# Mutations in a minibinder against an Aquincola outer membrane beta-barrel protein

Target sequence: MKKTAIAIATLAAALGAANASAQAYIGGGVSATRINVDCDGIQSCDKSDTGGKLYGGWGFGNGLSAELGYITFGKATASDSGASLDVKVHGFTVAAAYRAPIASSWGLTGRLGLASLKTKLSASAGGLSASDDERHTAPYFGVAADYAFTPALKLELSADFSRAKYDGEKAAVRSLGLGLRYDF

Starting binder sequence: DDAMDALDAFGDFLDELFMNKLDAAIDGDDDKSSSKSAPKWDGKGLLDKMLDKIDDKESNNKKKKKKKKKKN

A model of the two together, with the target as the first chain:
């Protein structure tokens, strides 16, 4: 069932930590999300949701690092006249990140890279249902501010941006999140 | 609310600044995009597309049942 997905996630985290040094880090948190859907003419429509991310990185000693992560932008929902639609967006990220200290306990981070995002549509009407999905690689950009409780433990406020694609049409996906980062 | 509206405004700025161009380069895409605006899905259009898929599934199932009946 979900044991294979859990095992893969555990192995990836273990591999990221296998070379644990002062330059490795992990982080994650929860977010408020938006998927850019035009709700005009729809009886009930909601493009906002809760999402999150989980990421690990390897610093090069100069503020620059390489990151690999997983992010969800939640879902958008629409319903009208007894029909309903869910659109979910989530996937993997790879990025270069740069953290600059800006004050004695504060840092700013920029992230630029790629996201491999999966869009899943699920619809139902009159007891019948259909679903479809599509994976698309798109640019990924992030910006974050952090507060260091210690040199290792940081509280991070982040905004993350990418885009998803379905049936030849693209939509911006965005998140504003709060989380923790731990530098080994 | 105001924080999410600010997020959207900043995202629109990023799209205009470089994200649309990067996305086009990654896709090998050309010039079909409206280039300066944030991409968005037409919610009514998506719903209609999925309803068509539901209708197609129902129609195909009826054709399969009719075909089996005639083979007997």
């Amino acid at each position: 069932m979900k044991k294979t997905a859990i095992a893969i996630a555990t192995l990836a985290a273990a591999l990221g930590a296998a070379n644990a040094s002062a330059q490795a880090y992990i982080g994650g948190g929860v977010s408020a999300t938006r998927i850019n859907v035009d709700c005009d003419g729809i009886q009930s429509c909601d493009k906002s949701d809760t999402g999150g991310k989980l990421y690990g990185g390897w610093g090069f000693g100069n503020g620059l690092s390489a990151e690999l992560g997983y992010i969800t932008f939640g879902k958008a929902t629409a319903s009208d006249s007894g029909a309903s639609l869910d659109v979910k967006v989530h996937g993997f990220t790879v990025a270069a990140a740069y953290r600059a200290p800006i004050a004695s306990s504060w840092g700013l981070t920029g992230r630029l890279g790629l996201a491999s995002l999966k869009t899943k549509l699920s619809a139902s009407a009159g007891g019948l249902s259909a679903s479809d999905d599509e994976r698309h690689t798109a640019p990924y950009f992030g910006v974050a501010a952090d507060y260091a409780f210690t040199p290792a433990l940081k509280l991070e406020l982040s905004a993350d941006f990418s885009r998803a694609k379905y049936d030849g049409e693209k939509a911006a996906v965005r998140s504003l999140g709060l989380g923790l980062r731990y530098d080994f | 609310d105001d924080a999410m509206d600010a997020l959207d405004a900043f995202g629109d700025f990023l799209d205009e600044l470089f994200m649309n161009k990067l996305d086009a380069a990654i896709d090998g895409d050309d010039d079909k995009s409206s280039s300066k605006s944030a991409p968005k899905w037409d919610g009514k259009g998506l719903l209609d597309k999925m309803l068509d898929k539901i209708d197609d599934k129902e129609s195909n199932n009826k054709k399969k049942k009719k075909k089996k009946k005639k083979k007997n």

All structures and binding effects described here were computed rather than measured.

## Step 1: K40R

Binder loop residue K40 lay against target N36 and made a backbone hydrogen bond with target K170. K40R was predicted to leave the binder holding the target about as tightly, and it was not kept. Arginine added contact with target D38 but preserved both the charge and the backbone bond, which may explain the similar result.

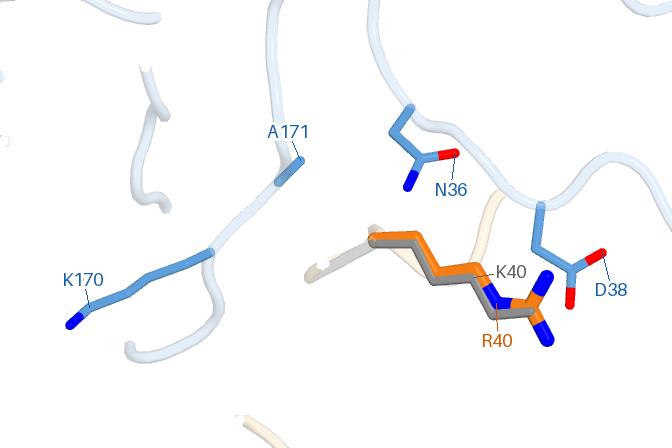
K40R beside target N36, D38 and K170, with the old side chain gray, the new one orange and target residues blue. Here and below, any dashes link polar atoms that lie close in one sampled model; a bond that most other predictions lack is treated as absent in the text.

## Step 2: M19F

M19, in the binder's second helix, rested on target P139. The M19F variant showed reduced predicted binding and was discarded. The ring reached further, touching target Y140, F141 and F161 through R163, but flexible methionine may have fitted this surface with less strain.

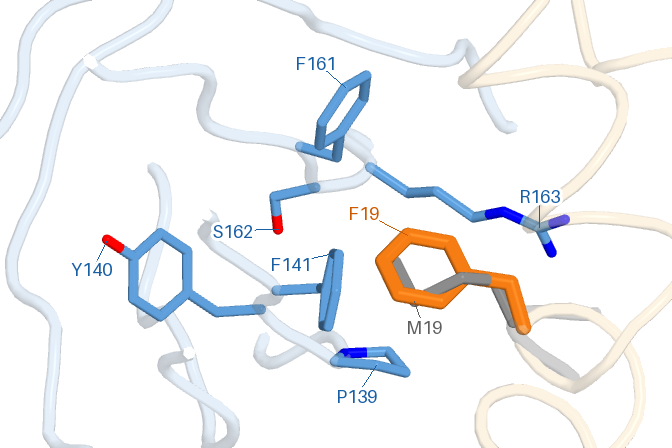
M19F with target P139, F141, F161 and R163.

## Step 3: L14F

L14, in the binder's first helix, packed against target F141 and F161. The predicted effect of L14F was weaker binding, so leucine stayed. The new ring touched only F141, and binder F10 lost its contact with that residue, suggesting crowding.

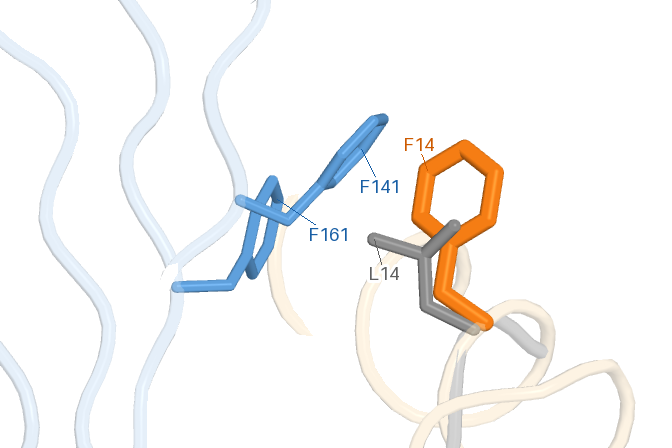
L14F with target F141 and F161.

## Step 4: D2S

D2, near the binder's N-terminus, had no lasting contact with the target. In the modelled complex, the D2S variant bound more favorably than the starting design and became the best design so far. Serine made no steady contact either, so the interface did not explain the gain.

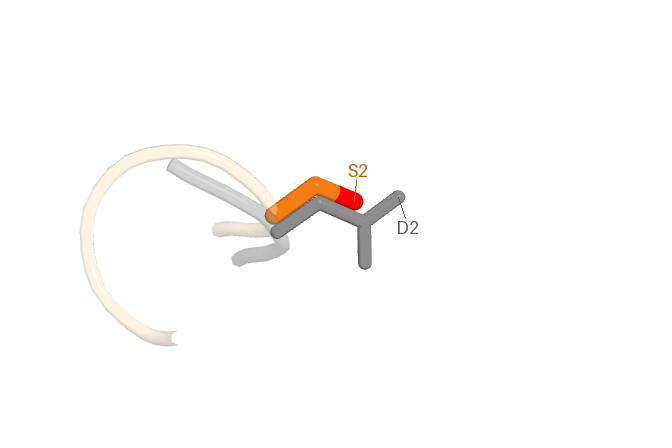
D2S, with no target residue near enough to draw.

## Step 5: D12N, G43I and K64F

In the binder's first helix, D12 formed a salt bridge with target R174. In the third, G43 made a backbone hydrogen bond with target D38, while K64 had no steady partner. Together the mutations were predicted to favor binding, and all were carried forward.

N12 hydrogen-bonded to R174, and F64 stayed clear of the target. I43 retained the backbone bond and packed against target V37, I42, A78 and L85. Covering this hydrophobic patch was a plausible benefit, although no mutation was tested alone.

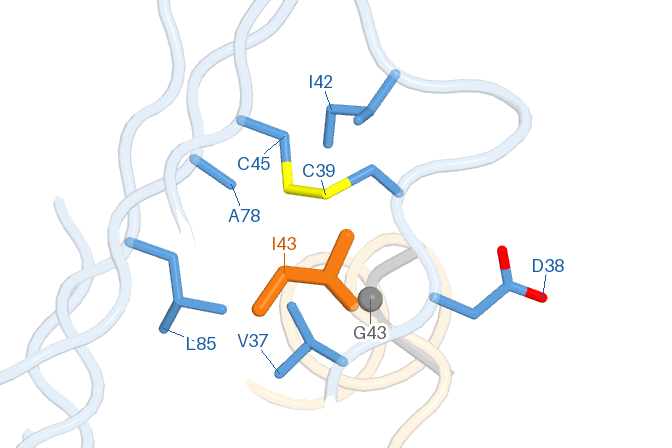
G43I among target V37, D38, I42, A78 and L85.

## Step 6: N12E, D23Q and P39E

Binder N12 hydrogen-bonded to target R174, and D23, in the second helix, formed salt bridges with target R163 and K170. Binder loop residue P39 lay against target R163 and K170 through A172. For this combination, computed binding was lower, and it was set aside.

E12 only grazed R174, while Q23 traded its salt bridges for a hydrogen bond to target H136. E39 gained a bridge to R163 but no longer packed on A172. Lost charge pairing at position 23, or lost proline rigidity, may have outweighed the new bonds.

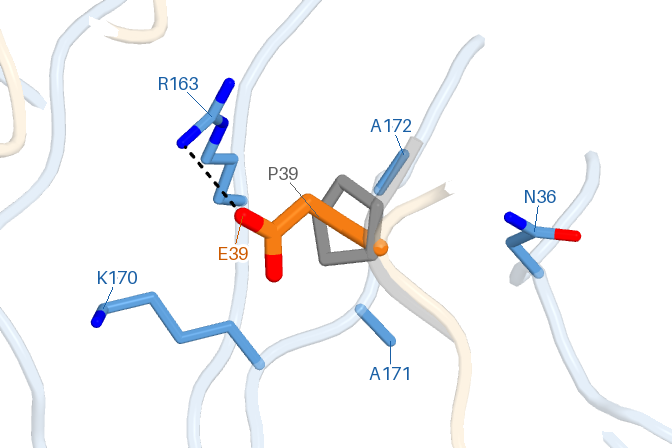
P39E with target N36, R163, K170 and A172.

## Step 7: S37G and K68W

Neither binder S37, in the long loop, nor K68, late in the third helix, touched the target steadily. The pair was predicted to tighten binding, giving a new best design so far. The new residues also lacked steady contacts. Elsewhere, binder I54 regained target A123, and I43 moved from target A78 and L85 toward D38, but these shifts offered no clear explanation.

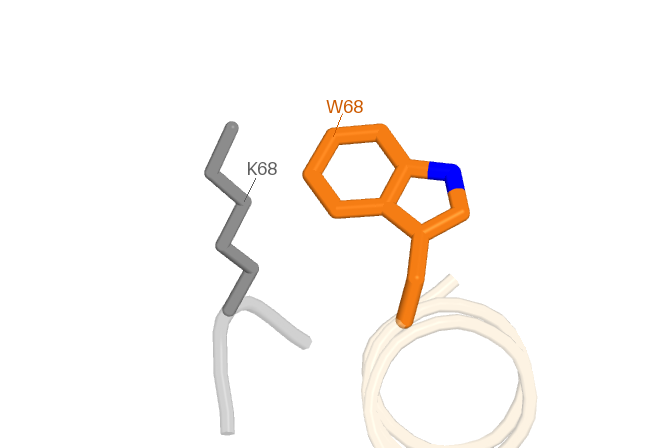
K68W, with the old binder laid onto the new pose and no target residue near enough to draw.

## Step 8: K40E and I43D

Binder K40 lay against target N36 and D38, and binder I43 against target V37, D38 and I42. The double variant showed greatly reduced predicted binding and was dropped. The backbone bonds survived, but E40 placed a negative charge near D38, and D43 lost contact with target I42. Charge repulsion and an acid on a hydrophobic patch could both have contributed.

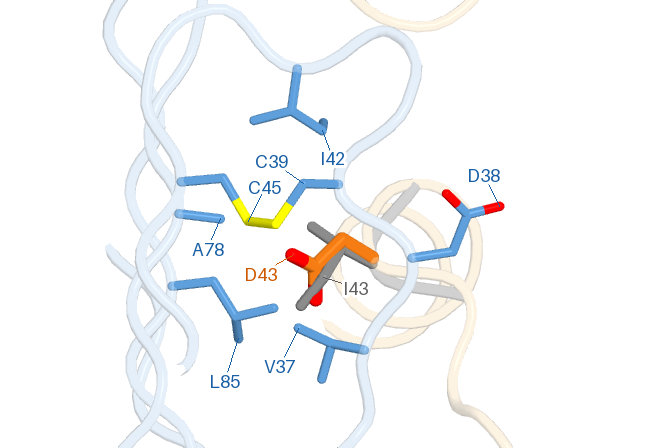
I43D with target V37, D38, I42 and A78.

## Step 9: D5E, F18M and N20S

Binder D5, in the first helix, formed a salt bridge with target R34. Just beyond that helix, F18 packed on target F141 and N20 hydrogen-bonded to target R163. The computed effect of the three mutations was weaker binding, and none was kept.

E5 had no steady partner, M18 only brushed target L112 and F141, and S20 scarcely reached R163. Binder D15 also lost its bridge to target R174. Even conservative replacements apparently had the wrong reach or shape.

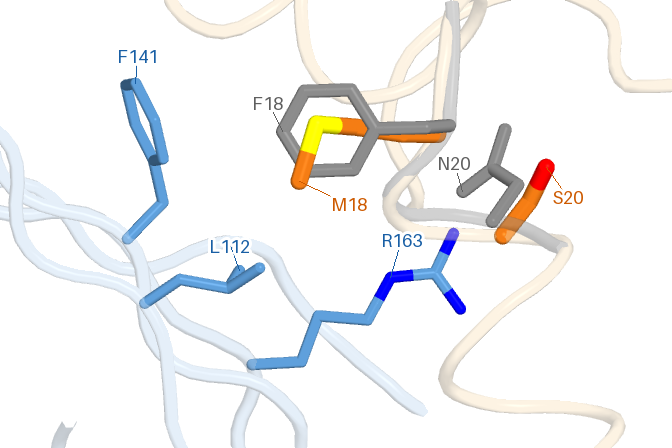
F18M and N20S with target L112, F141 and R163.

## Step 10: D15N

D15, in the binder's first helix, formed salt bridges with target R163 and R174. In the modelled complex, D15N bound less favorably than the best design so far, so aspartate remained. Asparagine offered only a hydrogen bond to R163. Because the two residues are similar in size, this pointed to a need for negative charge between the arginines.

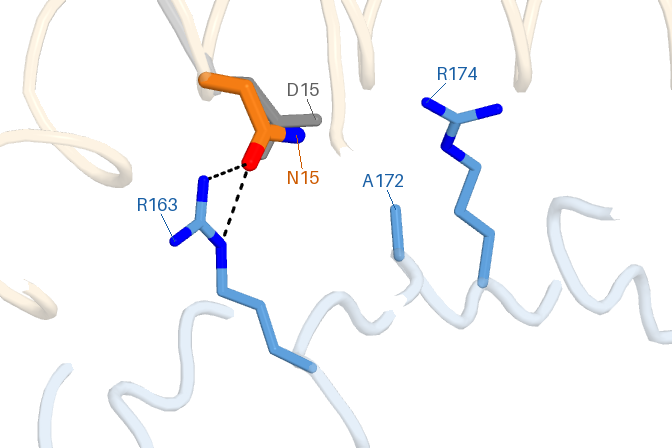
D15N with target R163, A172 and R174.

## Step 11: D27Y and K44A

Binder D27, in the second helix, paired with target K170, while K44, in the third, skimmed target D40 and I42. The mutations were predicted to disfavor binding strongly and were discarded. Y27 lay against target H136 and hydrogen-bonded to the backbone of T137, while A44 hardly touched I42. The lost salt bridge was a likely cost, though removing a positive charge near the acidic target loop may also have mattered.

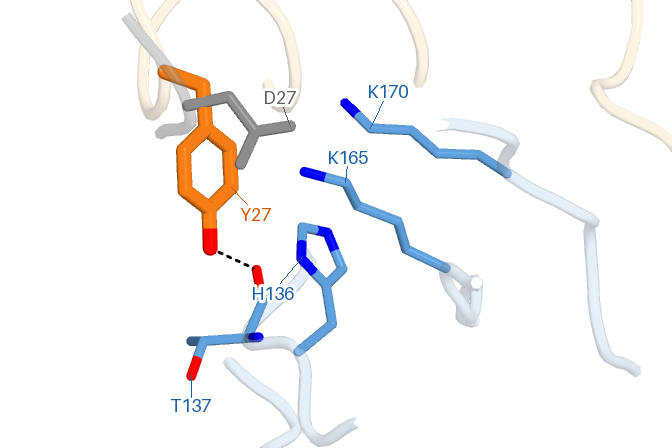
D27Y with target H136, T137 and K170.

## Step 12: M19W and L22W

In the binder's second helix, M19 touched target P139 and F141, and L22 touched P139. For M19W with L22W, computed binding was far lower, and the pair was rejected. The variant could not be placed reliably on the target, so its contacts were unknown. Excess bulk was a possible cause, consistent with M19F.

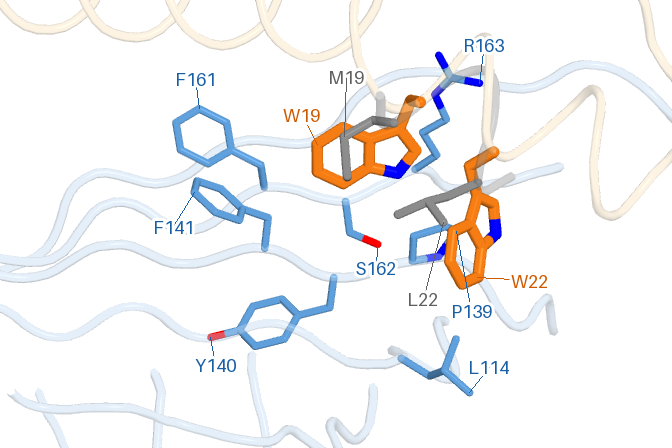
M19W and L22W with target L114, P139, F141 and F161.

## Step 13: N12P

Binder N12 hydrogen-bonded to target R174 from within the first helix. N12P was predicted to leave the binder holding the target much less tightly, and it was not adopted. Proline made no steady contact, and binder D15 lost its bridge to R174. Lacking a backbone amide hydrogen, proline may have distorted the helix.

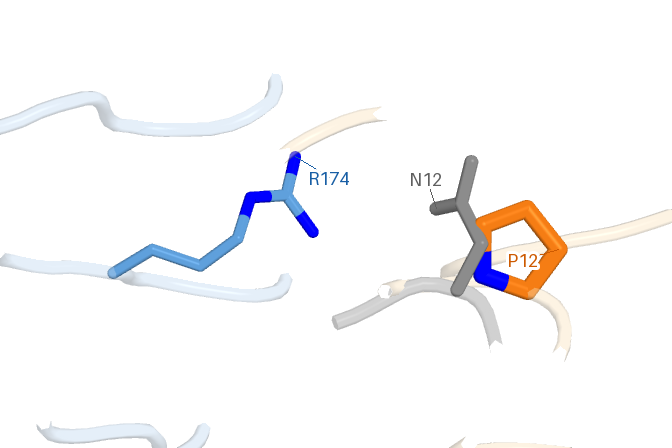
N12P with target R174.

## Step 14: L14F, D29A and I43Q

Binder L14 packed on target F141 and F161, loop residue D29 had no steady contact, and I43 lay against target V37, D38 and I42. This variant showed reduced predicted binding and was not carried forward.

F14 touched both target rings, but binder F10 lost F161, and A29 stayed clear of the target. Q43 exchanged target I42 for C45 and A78. L14F had already fared worse alone, so the polar glutamine could not be singled out.

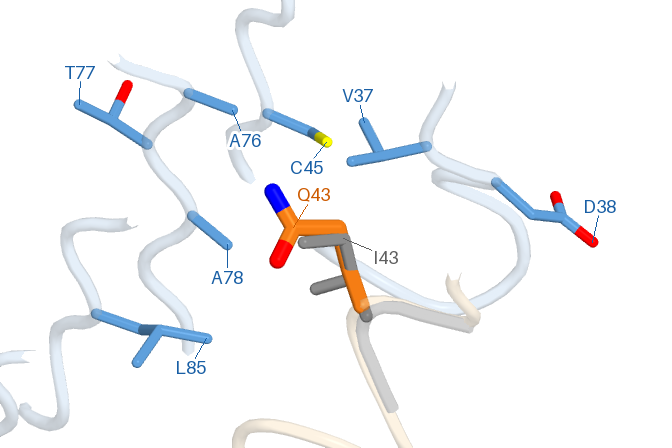
I43Q with target V37, D38, C45 and A78.

## Step 15: N12D and E58K

Binder N12 hydrogen-bonded to target R174, and E58, in the third helix, rested on target L128. With both mutations, predicted binding was neither stronger nor weaker, so the best design so far stood. D12 restored the original salt bridge, and K58 still touched L128. Unless the effects cancelled, charge mattered little at either position, making D12N an unlikely source of the gain in step 5.

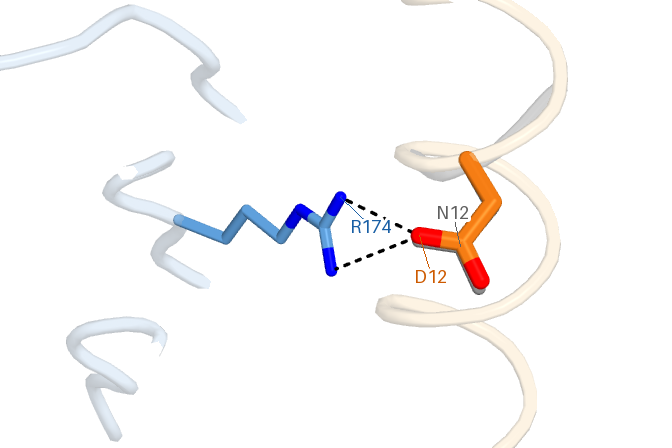
N12D with target R174.

## Step 16: K62V

K62, in the binder's third helix, had no steady target contact. In the modelled complex, K62V bound about as favorably as the best design so far and was not kept. Valine also stayed off the target, consistent with the neutral result.

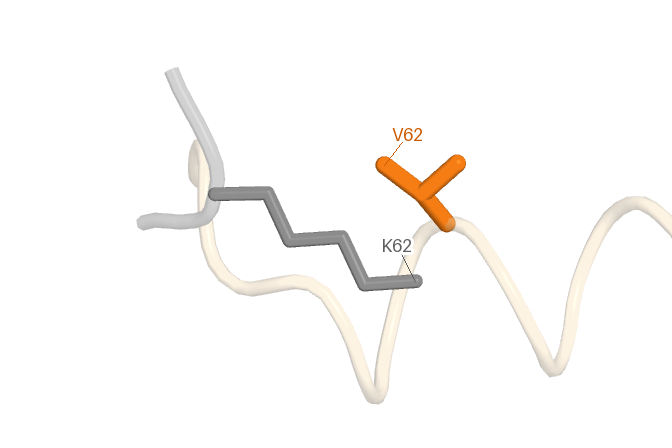
K62V, with the old binder laid onto the new pose and no target residue near enough to draw.

## The final design

The best design overall came from step 7 and carried D2S, D12N, S37G, G43I, K64F and K68W. Its interface was modelled with confidence, and its predicted binding was far better than at the start, although only positions 12 and 43 among those mutated touched the target steadily.

Final binder sequence: DSAMDALDAFGNFLDELFMNKLDAAIDGDDDKSSSKGAPKWDIKGLLDKMLDKIDDKESNNKKFKKKWKKKN

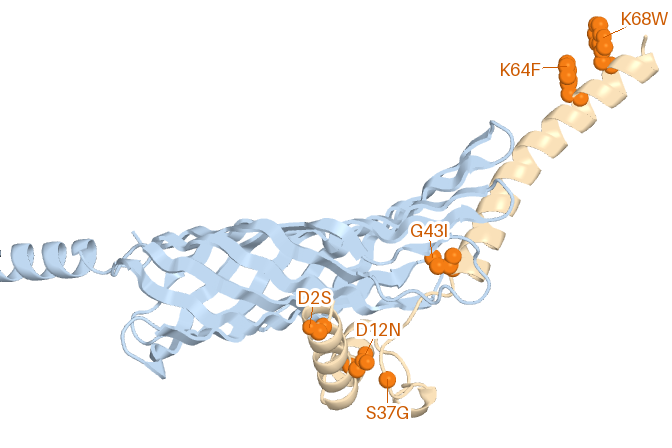
The final complex, with the target pale blue, the binder pale orange and side chains that differ from the start as orange spheres.

## What the target wants from a binder

The predictions favored acidic binder residues facing the target's basic side chains, most clearly D15 between R163 and R174. Combined mutations also supported D5 at R34, D23 at R163 and K170, and D27 at K170. Binder position 12 appeared to accept aspartate or asparagine.

Against target P139, F141 and F161, the models favored the existing hydrophobic set of binder F10, L14, F18, M19 and L22. Binder residues 39 to 43 supplied backbone hydrogen bonds, with isoleucine at 43 covering target V37 and I42. Binder W41, nestled among target I35, V87, V89 and Y166, was never varied, nor were L46, M50 and I54 on the strands around target L121 and A123.

The predictions argued against aromatic replacements at binder positions 14 and 19, proline at 12 and loss of charge at 15. With less certainty, they also disfavored tryptophan at 22 and new acidic side chains at 40 and 43, beside target D38.